A surface built from beta strands and short loops poses an awkward chemical problem. Its greasy side chains sit among charged and polar ones, so a binder has to cover the former without cutting the latter off from water or a partner. Here that surface belongs to the ATP synthase epsilon chain from Clostridia.

The target sequence: MGKLFHLSVLTPEHEFYSGEVDMLDMSASDGRLCVLADHAPTVVGLTEGEMSFRDSRGVLRWAAASDGFMTVTQDETVVMLQSAEWPEDIDRVRAERSERAAREALLQQQDRQSYLMNQAMLLRAMTRLRVSQHHRVNQ

The starting binder, a 68-residue minibinder with two helices: MSSERELLERVMRFLERFSEEVREAKEHSRKREEELGEPPDEIRILDRIERISERAKERVRKLLEELE

Backbone model:
């Protein structure tokens, strides 16, 4: 168990998580970012991806995180996301349909704005599918 | 090739959108409170989220200033 720091994960509609953790792993524009208690103060833009952290009991938690941003300070790390989902809350069938629809739209897309929109939808769907695999099942 | 300024400007636009969505959520929660006659803890949580978002906007603004 490493040194703990306070993590707050917020969406516009609610507080997704609040608690003490010893690590946070996020997707940033230049790759993966791991935050530990000694991380220097900073502001980071986040991209759609898997979020993970280990709570004070040593339990590793995963969530699908949208784009957003993160601030790291001496007292806490705050992650602000447009949306976040726990593995058990992800509708896997709907996520698969969204993935296929986005891939099909990208094959047909002719304008830049629609292309960027469909890329974002695809990335979100793939993230939700990957995170849903962390849902505990006896198989 | 993306400059640090471009990244911070994108973060600022996100924060502005985020803060607007929080304000909208607060208004919706206030209307439910008026209709039901009970104050929900939701408004207190959303106030905290809004304050954090506004502080983050201030930090990003200062970082943009440092890039000149």
């Amino acid at each position: 168990m490493g040194k703990l720091f306070h993590l707050s994960v917020l969406t516009p509609e609610h507080e997704f998580y609040s608690g003490e953790v010893d690590m946070l792993d996020m997707s940033a524009s230049d790759g993966r970012l791991c935050v530990l208690a000694d991380h220097a103060p900073t502001v980071v833009g986040l991209t759609e991806g898997e979020m993970s952290f280990r709570d004070s009991r040593g339990v590793l938690r995963w969530a699908a995180a949208s784009d957003g941003f993160m601030t790291v300070t001496q007292d806490e790390t705050v992650v602000m996301l447009q949306s976040a989902e726990w593995p058990e809350d992800i509708d896997r069938v709907r996520a698969e349909r969204s993935e296929r629809a986005a891939r099909e739209a990208l094959l047909q897309q002719q304008d830049r704005q629609s292309y960027l929109m469909n890329q974002a939808m695809l990335l979100r769907a793939m993230t939700r599918l990957r995170v849903s695999q962390h849902h505990r099942v006896n198989q | 090739m993306s400059s640090e300024r471009e990244l911070l400007e994108r973060v600022m636009r996100f924060l502005e959108r985020f803060s607007e969505e929080v304000r909208e959520a607060k208004e919706h929660s206030r209307k439910r409170e008026e209709e039901l006659g009970e104050p929900p803890d939701e408004i207190r949580i959303l106030d905290r989220i809004e304050r954090i978002s506004e502080r983050a906007k201030e930090r990003v603004r200062k970082l943009l200033e440092e890039l000149e």

Every structure and binding outcome that follows is a computer prediction, with no measurement behind it. Each mutant is made from the baseline, the best design so far, and compared with it. The starting design is the first baseline, and it cannot be placed on the target with confidence.

The first mutant combines R17Q, F18L and E21K on helix 1 with A56R on helix 2, and predicted binding is weaker. It trades away an aromatic ring and rearranges several charges, but with neither design reliably docked, no contact accounts for the drop.

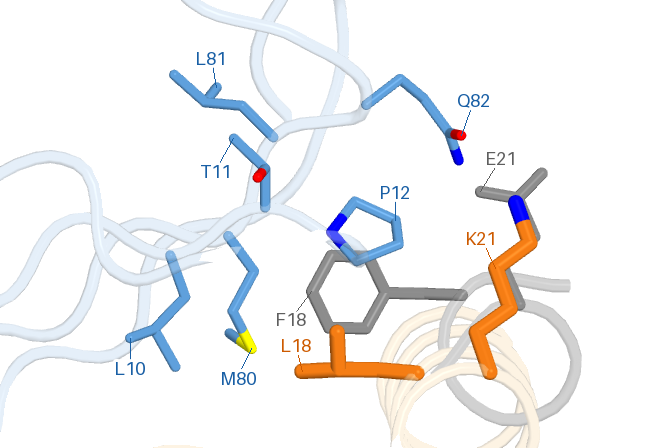
F18L and E21K near target Pro12, Leu81 and Gln82, with old side chains in gray, new ones in orange and target residues in blue. Throughout, dashed lines are the polar contacts of just the one model drawn; the description keeps to bonds found in a majority of the models.

Pairing F14W with L46R leaves predicted binding about the same. A larger ring on helix 1 and a new charge on helix 2 leave the placement uncertain, and the baseline stays.

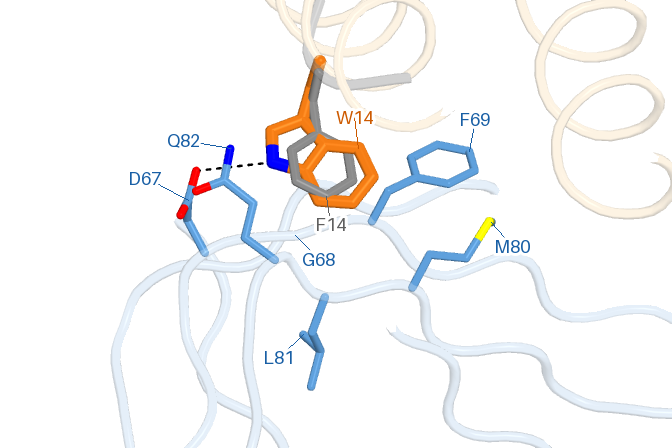
F14W with target Gly68, Phe69 and Met80.

L7I together with R48W scores below the baseline. The first mutation moves a branch point on helix 1, while the second swaps a positive charge on helix 2 for a bulky ring. There is no dependable interface in which to separate their effects.

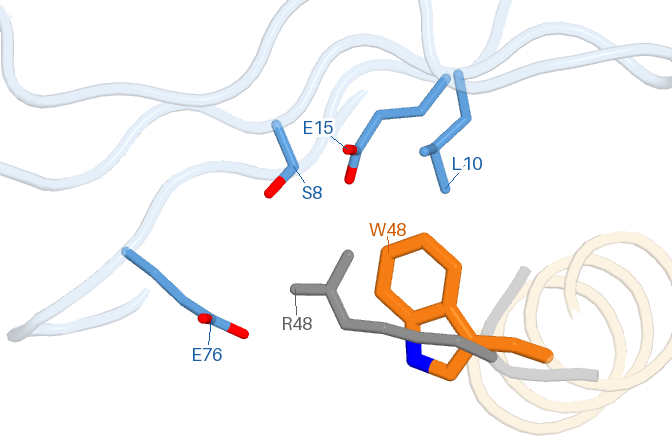
R48W beside target Ser8, Leu10 and Glu15.

Next come L46F, I52L, R59Y and V60F, all on helix 2, and predicted binding hardly moves. Three new aromatic rings offer more surface to bury, yet the binder still finds no clear position.

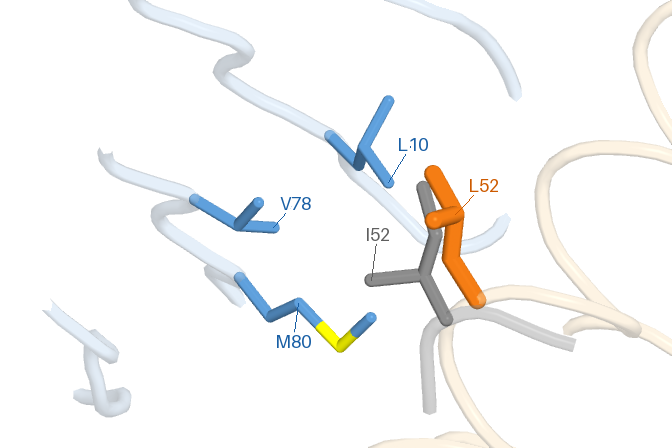
I52L with target Leu10, Val78 and Met80.

E21R with I49V scores about level with the baseline. Reversing a charge on helix 1 and trimming one carbon on helix 2 leave the docking unresolved.

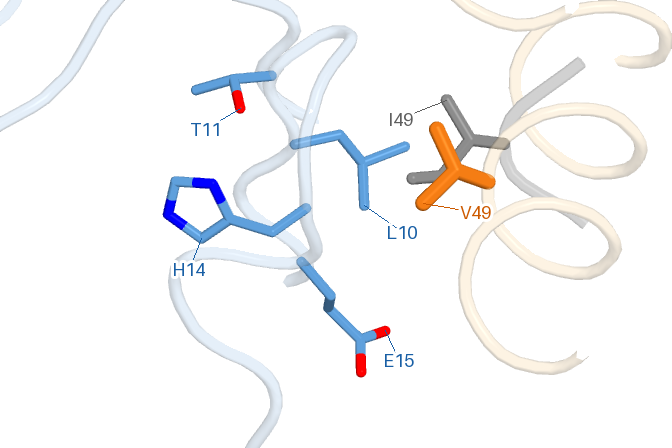
I49V near target Leu10, His14 and Glu15.

The combination of V11K, F14H, E21D and L46F is predicted to diminish binding. Two hydrophobic positions on helix 1 become charged or polar, which could make that helix harder to bury, though there are no reliable contacts to confirm it.

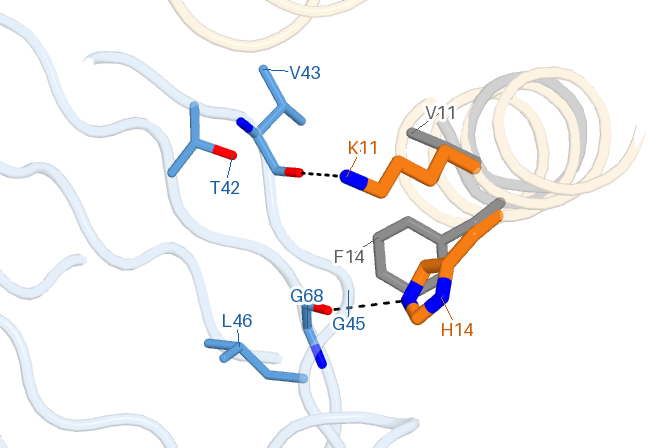
F14H and V11K near target Thr42, Val43 and Gly68, with the old binder overlaid on the new pose.

With R17E and A56M, predicted binding is weaker. One reverses a charge on helix 1 and the other lengthens a very short side chain on helix 2. The binder remains unplaced, so the cause is open.

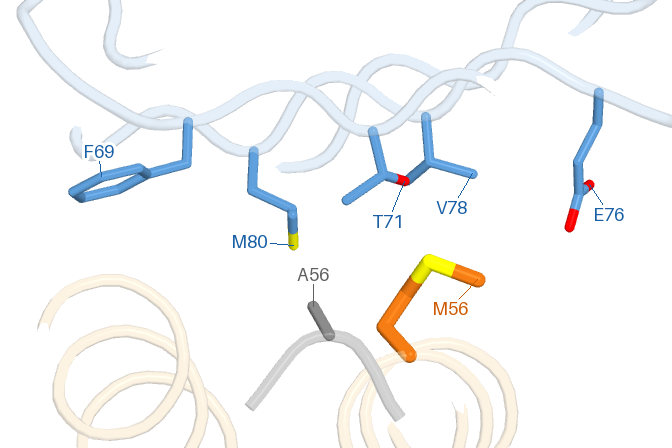
A56M with target Phe69, Thr71 and Met80.

A mutant carrying L15F, L46W, I49D and A56D scores below the baseline. It enlarges two hydrophobic residues and turns two others, both on helix 2, into acids. Carboxylates are costly to bury, but without a trustworthy complex that is only a possible explanation.

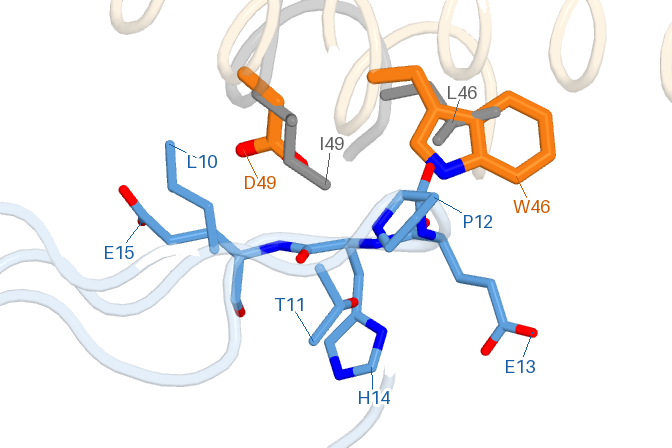
I49D and L46W near target Leu10, Glu13 and His14, with the old binder overlaid on the new pose.

E21D, A25P, R48Q and R55Q together are predicted to diminish binding. Proline lacks the backbone NH that a helix uses for hydrogen bonding, so it may disturb helix 1, while helix 2 loses two positive charges. The docking is too uncertain to favor either account.

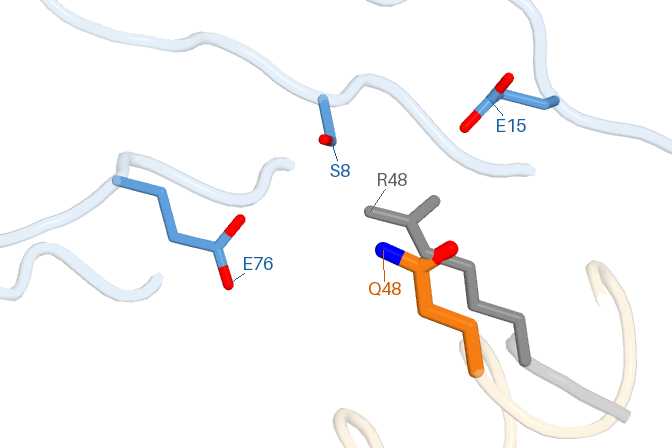
R48Q with target Ser8, Glu15 and Glu76.

L15M and V22L make little difference to predicted binding. Both keep their helix 1 positions hydrophobic, and no convincing interface emerges.

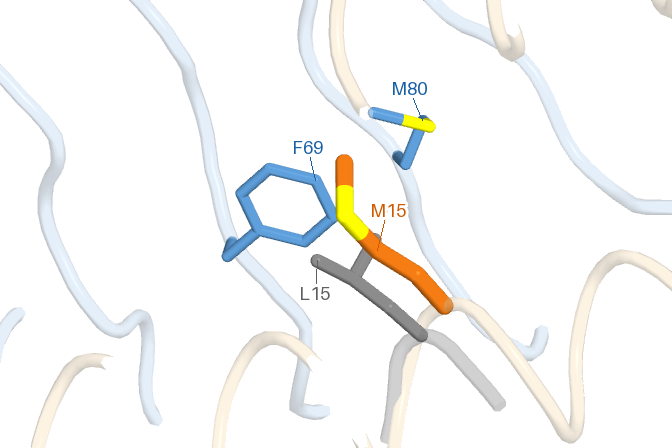
L15M beside target Phe69 and Met80.

When E21M is paired with V22I, predicted binding is weaker. This stretch of helix 1 loses a charge and becomes greasier, but no steady contacts explain the result. The starting design remains the baseline.

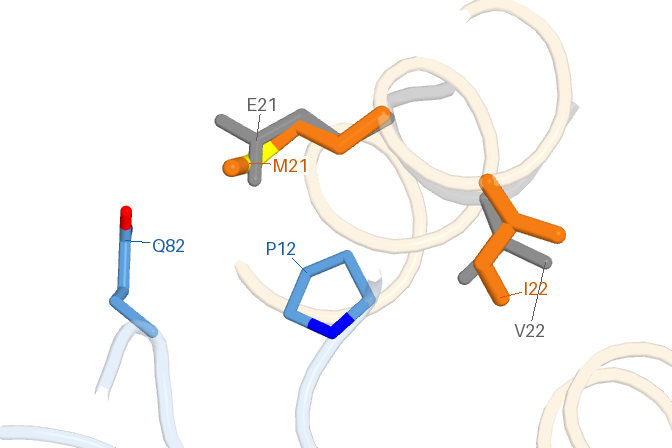
E21M and V22I near target Pro12 and Gln82.

The next mutant has L7G, V11A and K26I on helix 1 and I52T on helix 2, and predicted binding is far stronger. All four mutations carry forward into a new baseline, which has a well-defined position on the target. Binder Ala11 rests against target Phe69, and binder Thr52 against target Leu10. Gly7 and Ile26 of the binder make no lasting contact.

Both new contact residues are smaller than those they replace, and threonine keeps isoleucine's branched shape and a methyl group for packing. Perhaps the trimming lets the helices settle close enough for their unchanged residues to engage: binder Phe14 and Phe18, for example, now both lie on target Met80 and Leu81. Since the four mutations arrive together, none can be credited alone.

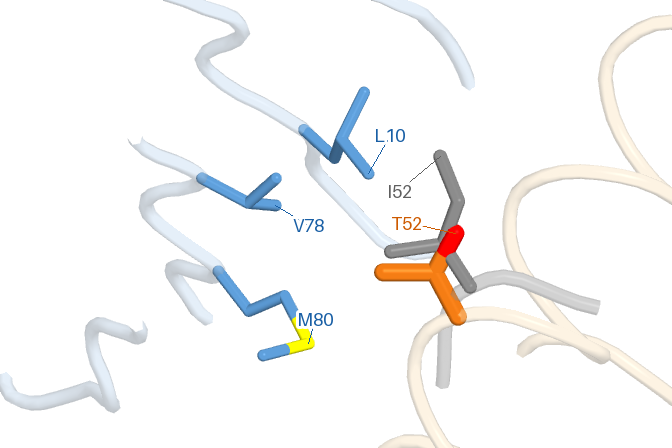
I52T with target Leu10, Val78 and Met80.

On this baseline, A25L with A56L is predicted to diminish binding sharply. Binder Ala25 only grazes target Pro12, whereas binder Ala56 sits against target Phe69 and Met80. With leucine at both positions, the binder can no longer be placed reliably. Crowding is a plausible cause, though it could arise at either site.

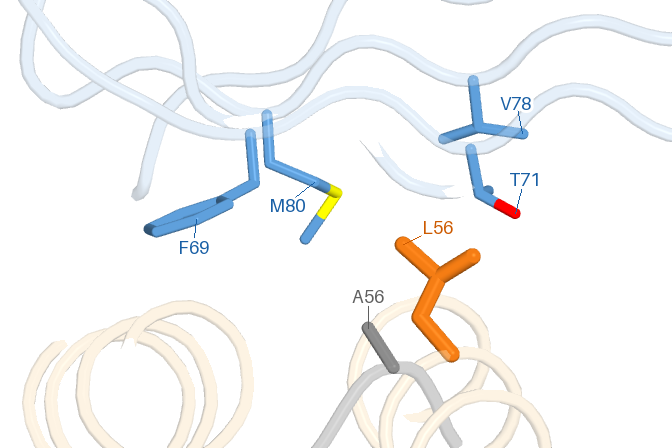
A56L among target Phe69, Thr71, Val78 and Met80.

F14M, L15I, R48Q and A56L in combination score far below the baseline. The defined binding position is lost, and each mutation alters a residue that took part in it. Binder Phe14 spreads across target Gly68, Phe69, Met80, Leu81 and Gln82, a broad contact that flexible methionine may struggle to reproduce. Binder Leu15 and Ala56 both touch target Phe69 and Met80, and binder Arg48 forms a salt bridge with target Glu15 that neutral glutamine cannot make. Any of these changes could contribute.

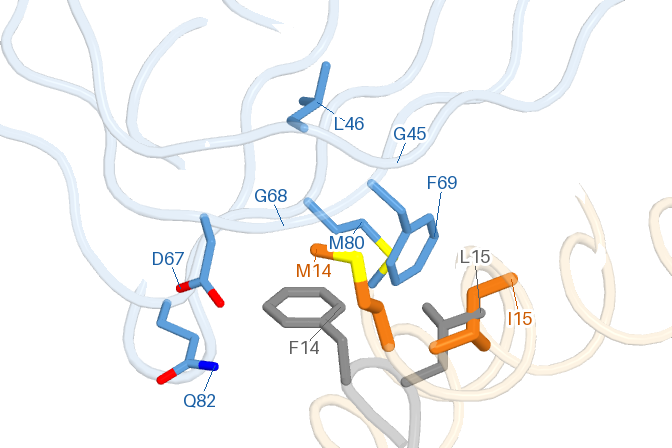
F14M and L15I near target Gly68, Phe69 and Met80.

With F18E, I49E, T52K and R59K, predicted binding is far weaker. In the baseline, binder Phe18 covers target Leu10, Thr11, Pro12, Met80 and Leu81. Binder Ile49 meets target Leu10 and His14, binder Thr52 also leans on Leu10, and binder Arg59 lies against target Val43. The mutant has no reliable docking. Three new charges land at positions that surround one target leucine, so the cost of stripping away their water is a likely reason.

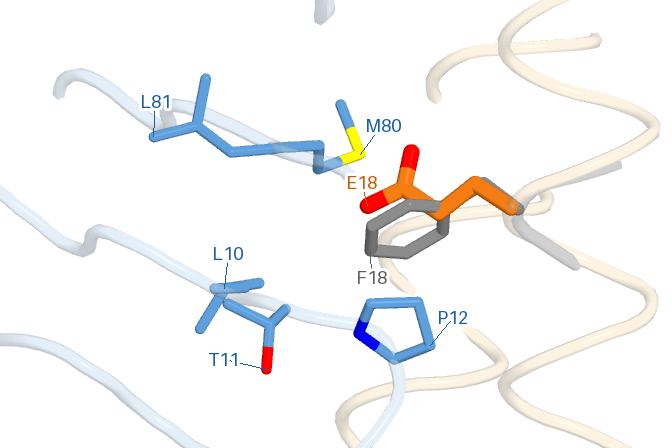
F18E with target Leu10, Pro12 and Met80, with the mutant overlaid on the earlier design's pose.

R59L and E68R together score below the baseline. On helix 2, binder Leu59 keeps arginine's contact with target Val43 and adds one with target Thr71. Position 68, at the binder's tail, stays clear of the target in both designs. Elsewhere, binder Arg55 gains a salt bridge to target Glu76, and binder Val60 moves from target Phe69 to Val43. Binder Leu15 also loses Phe69, and binder Phe18 loses target Leu81. The binder seems to have shifted, and its new contacts apparently fail to repay the lost hydrophobic packing.

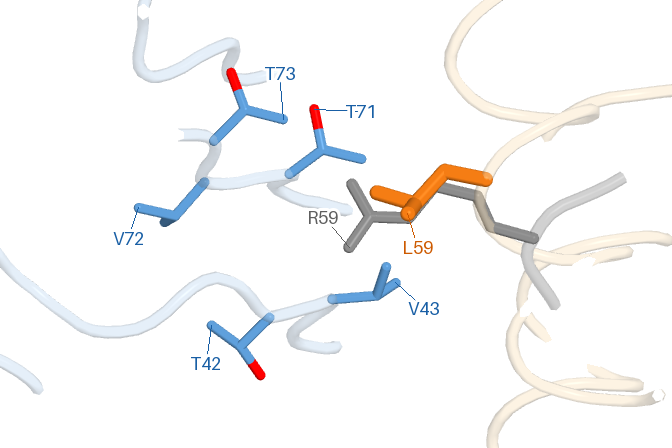
R59L near target Val43, Thr71 and Val72.

Introducing R48Y and T52F on helix 2 is predicted to diminish binding. Binder Tyr48 lies against target Leu10, giving up the salt bridge that arginine makes with target Glu15. Binder Phe52 reaches target Thr71, Val78 and Met80 in place of threonine's contact with Leu10. Both rings find somewhere to sit, but the lost charge pair or the extra bulk may outweigh that. Touching more target residues does not guarantee a better fit.

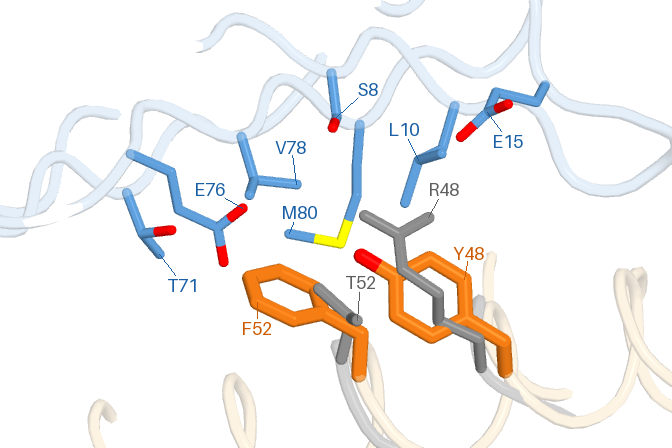
T52F and R48Y with target Leu10, Glu15, Val78 and Met80.

D47Q with E58R is predicted to boost binding, and this mutant becomes the baseline. Neither helix 2 position touches the target steadily before or after, so direct contacts do not explain the gain. Removing two acids and adding a base may suit a target with several glutamates around the site. Glutamine also tends to favor a helix more than aspartate does. Both explanations are inferences, and neither mutation is tried alone.

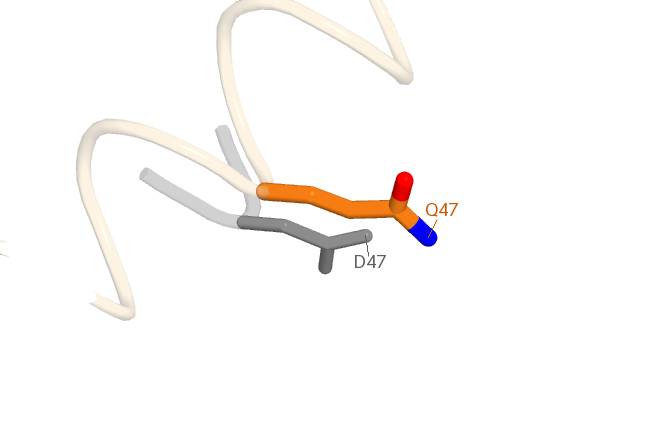
D47Q, with no target residue close enough to be drawn.

With R5E and A56L, predicted binding is far weaker. Position 5, on the binder's first helix, makes no steady target contact as either residue. At position 56, alanine touches target Phe69 and Met80, while leucine keeps Met80, leaves Phe69 and reaches Thr71 and Val78. Binder Val60 loses Phe69 too, and binder Glu21 loses a hydrogen bond to target Gln82. The larger side chain may be levering helix 2 out of place. A charge effect from R5E cannot be excluded, but every mutant that enlarges Ala56, whether to arginine, methionine, aspartate or leucine, scores below its baseline.

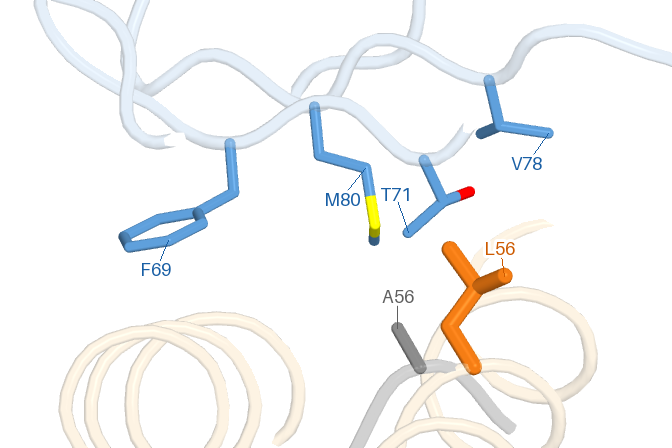
A56L with target Phe69, Thr71, Val78 and Met80.

The best design overall is therefore the one carrying L7G, V11A, K26I, D47Q, I52T and E58R. It scores far above the starting binder and has a confidently predicted interface.

Its sequence: MSSEREGLERAMRFLERFSEEVREAIEHSRKREEELGEPPDEIRILQRIERTSERAKRRVRKLLEELE

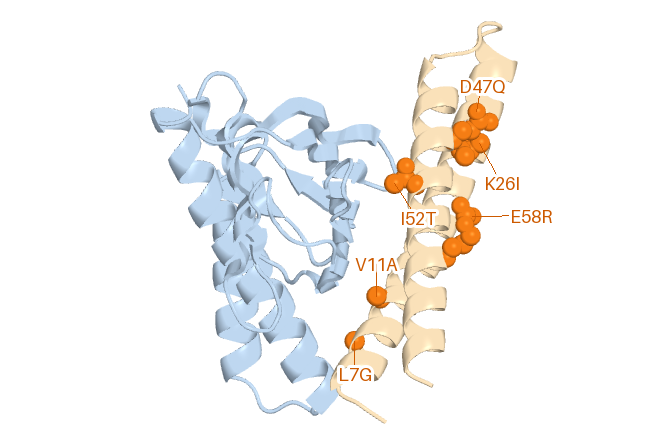
The whole final complex, with the target in pale blue, the binder in pale orange and side chains that differ from the start as orange spheres.

What the predictions favor for this target is close hydrophobic coverage of its Leu10, Phe69 and Met80, using large and small side chains in the places that suit each. On the binder's first helix, Phe14 and Phe18 provide the broad contacts, Leu15 adds to the cover over target Phe69 and Met80, and Val22 meets target Pro12. On the second, Ile49 sits against target Leu10, Val60 against Phe69 and Leu63 against Val43. Among these, the favored design keeps small residues at binder positions 11, 52 and 56, with the most consistent evidence for alanine at 56.

Around that center, the predictions favor side chains that can make polar contacts. Binder Arg48 pairs with target Glu15, and binder Arg59 both lies along target Val43 and hydrogen bonds to the backbone of Val72. Binder Glu21 hydrogen bonds to target Gln82, although it also sits near the like charge of target Glu13. A less acidic surface at binder positions 47 and 58 appears helpful as well.

Because the mutations come in groups, these are patterns more than proven single-residue effects. The predictions argue against bulk at binder position 56, charges at positions 11, 18, 49 and 52, and giving up Arg48. They also argue against gaining new contacts at the expense of those on target Phe69.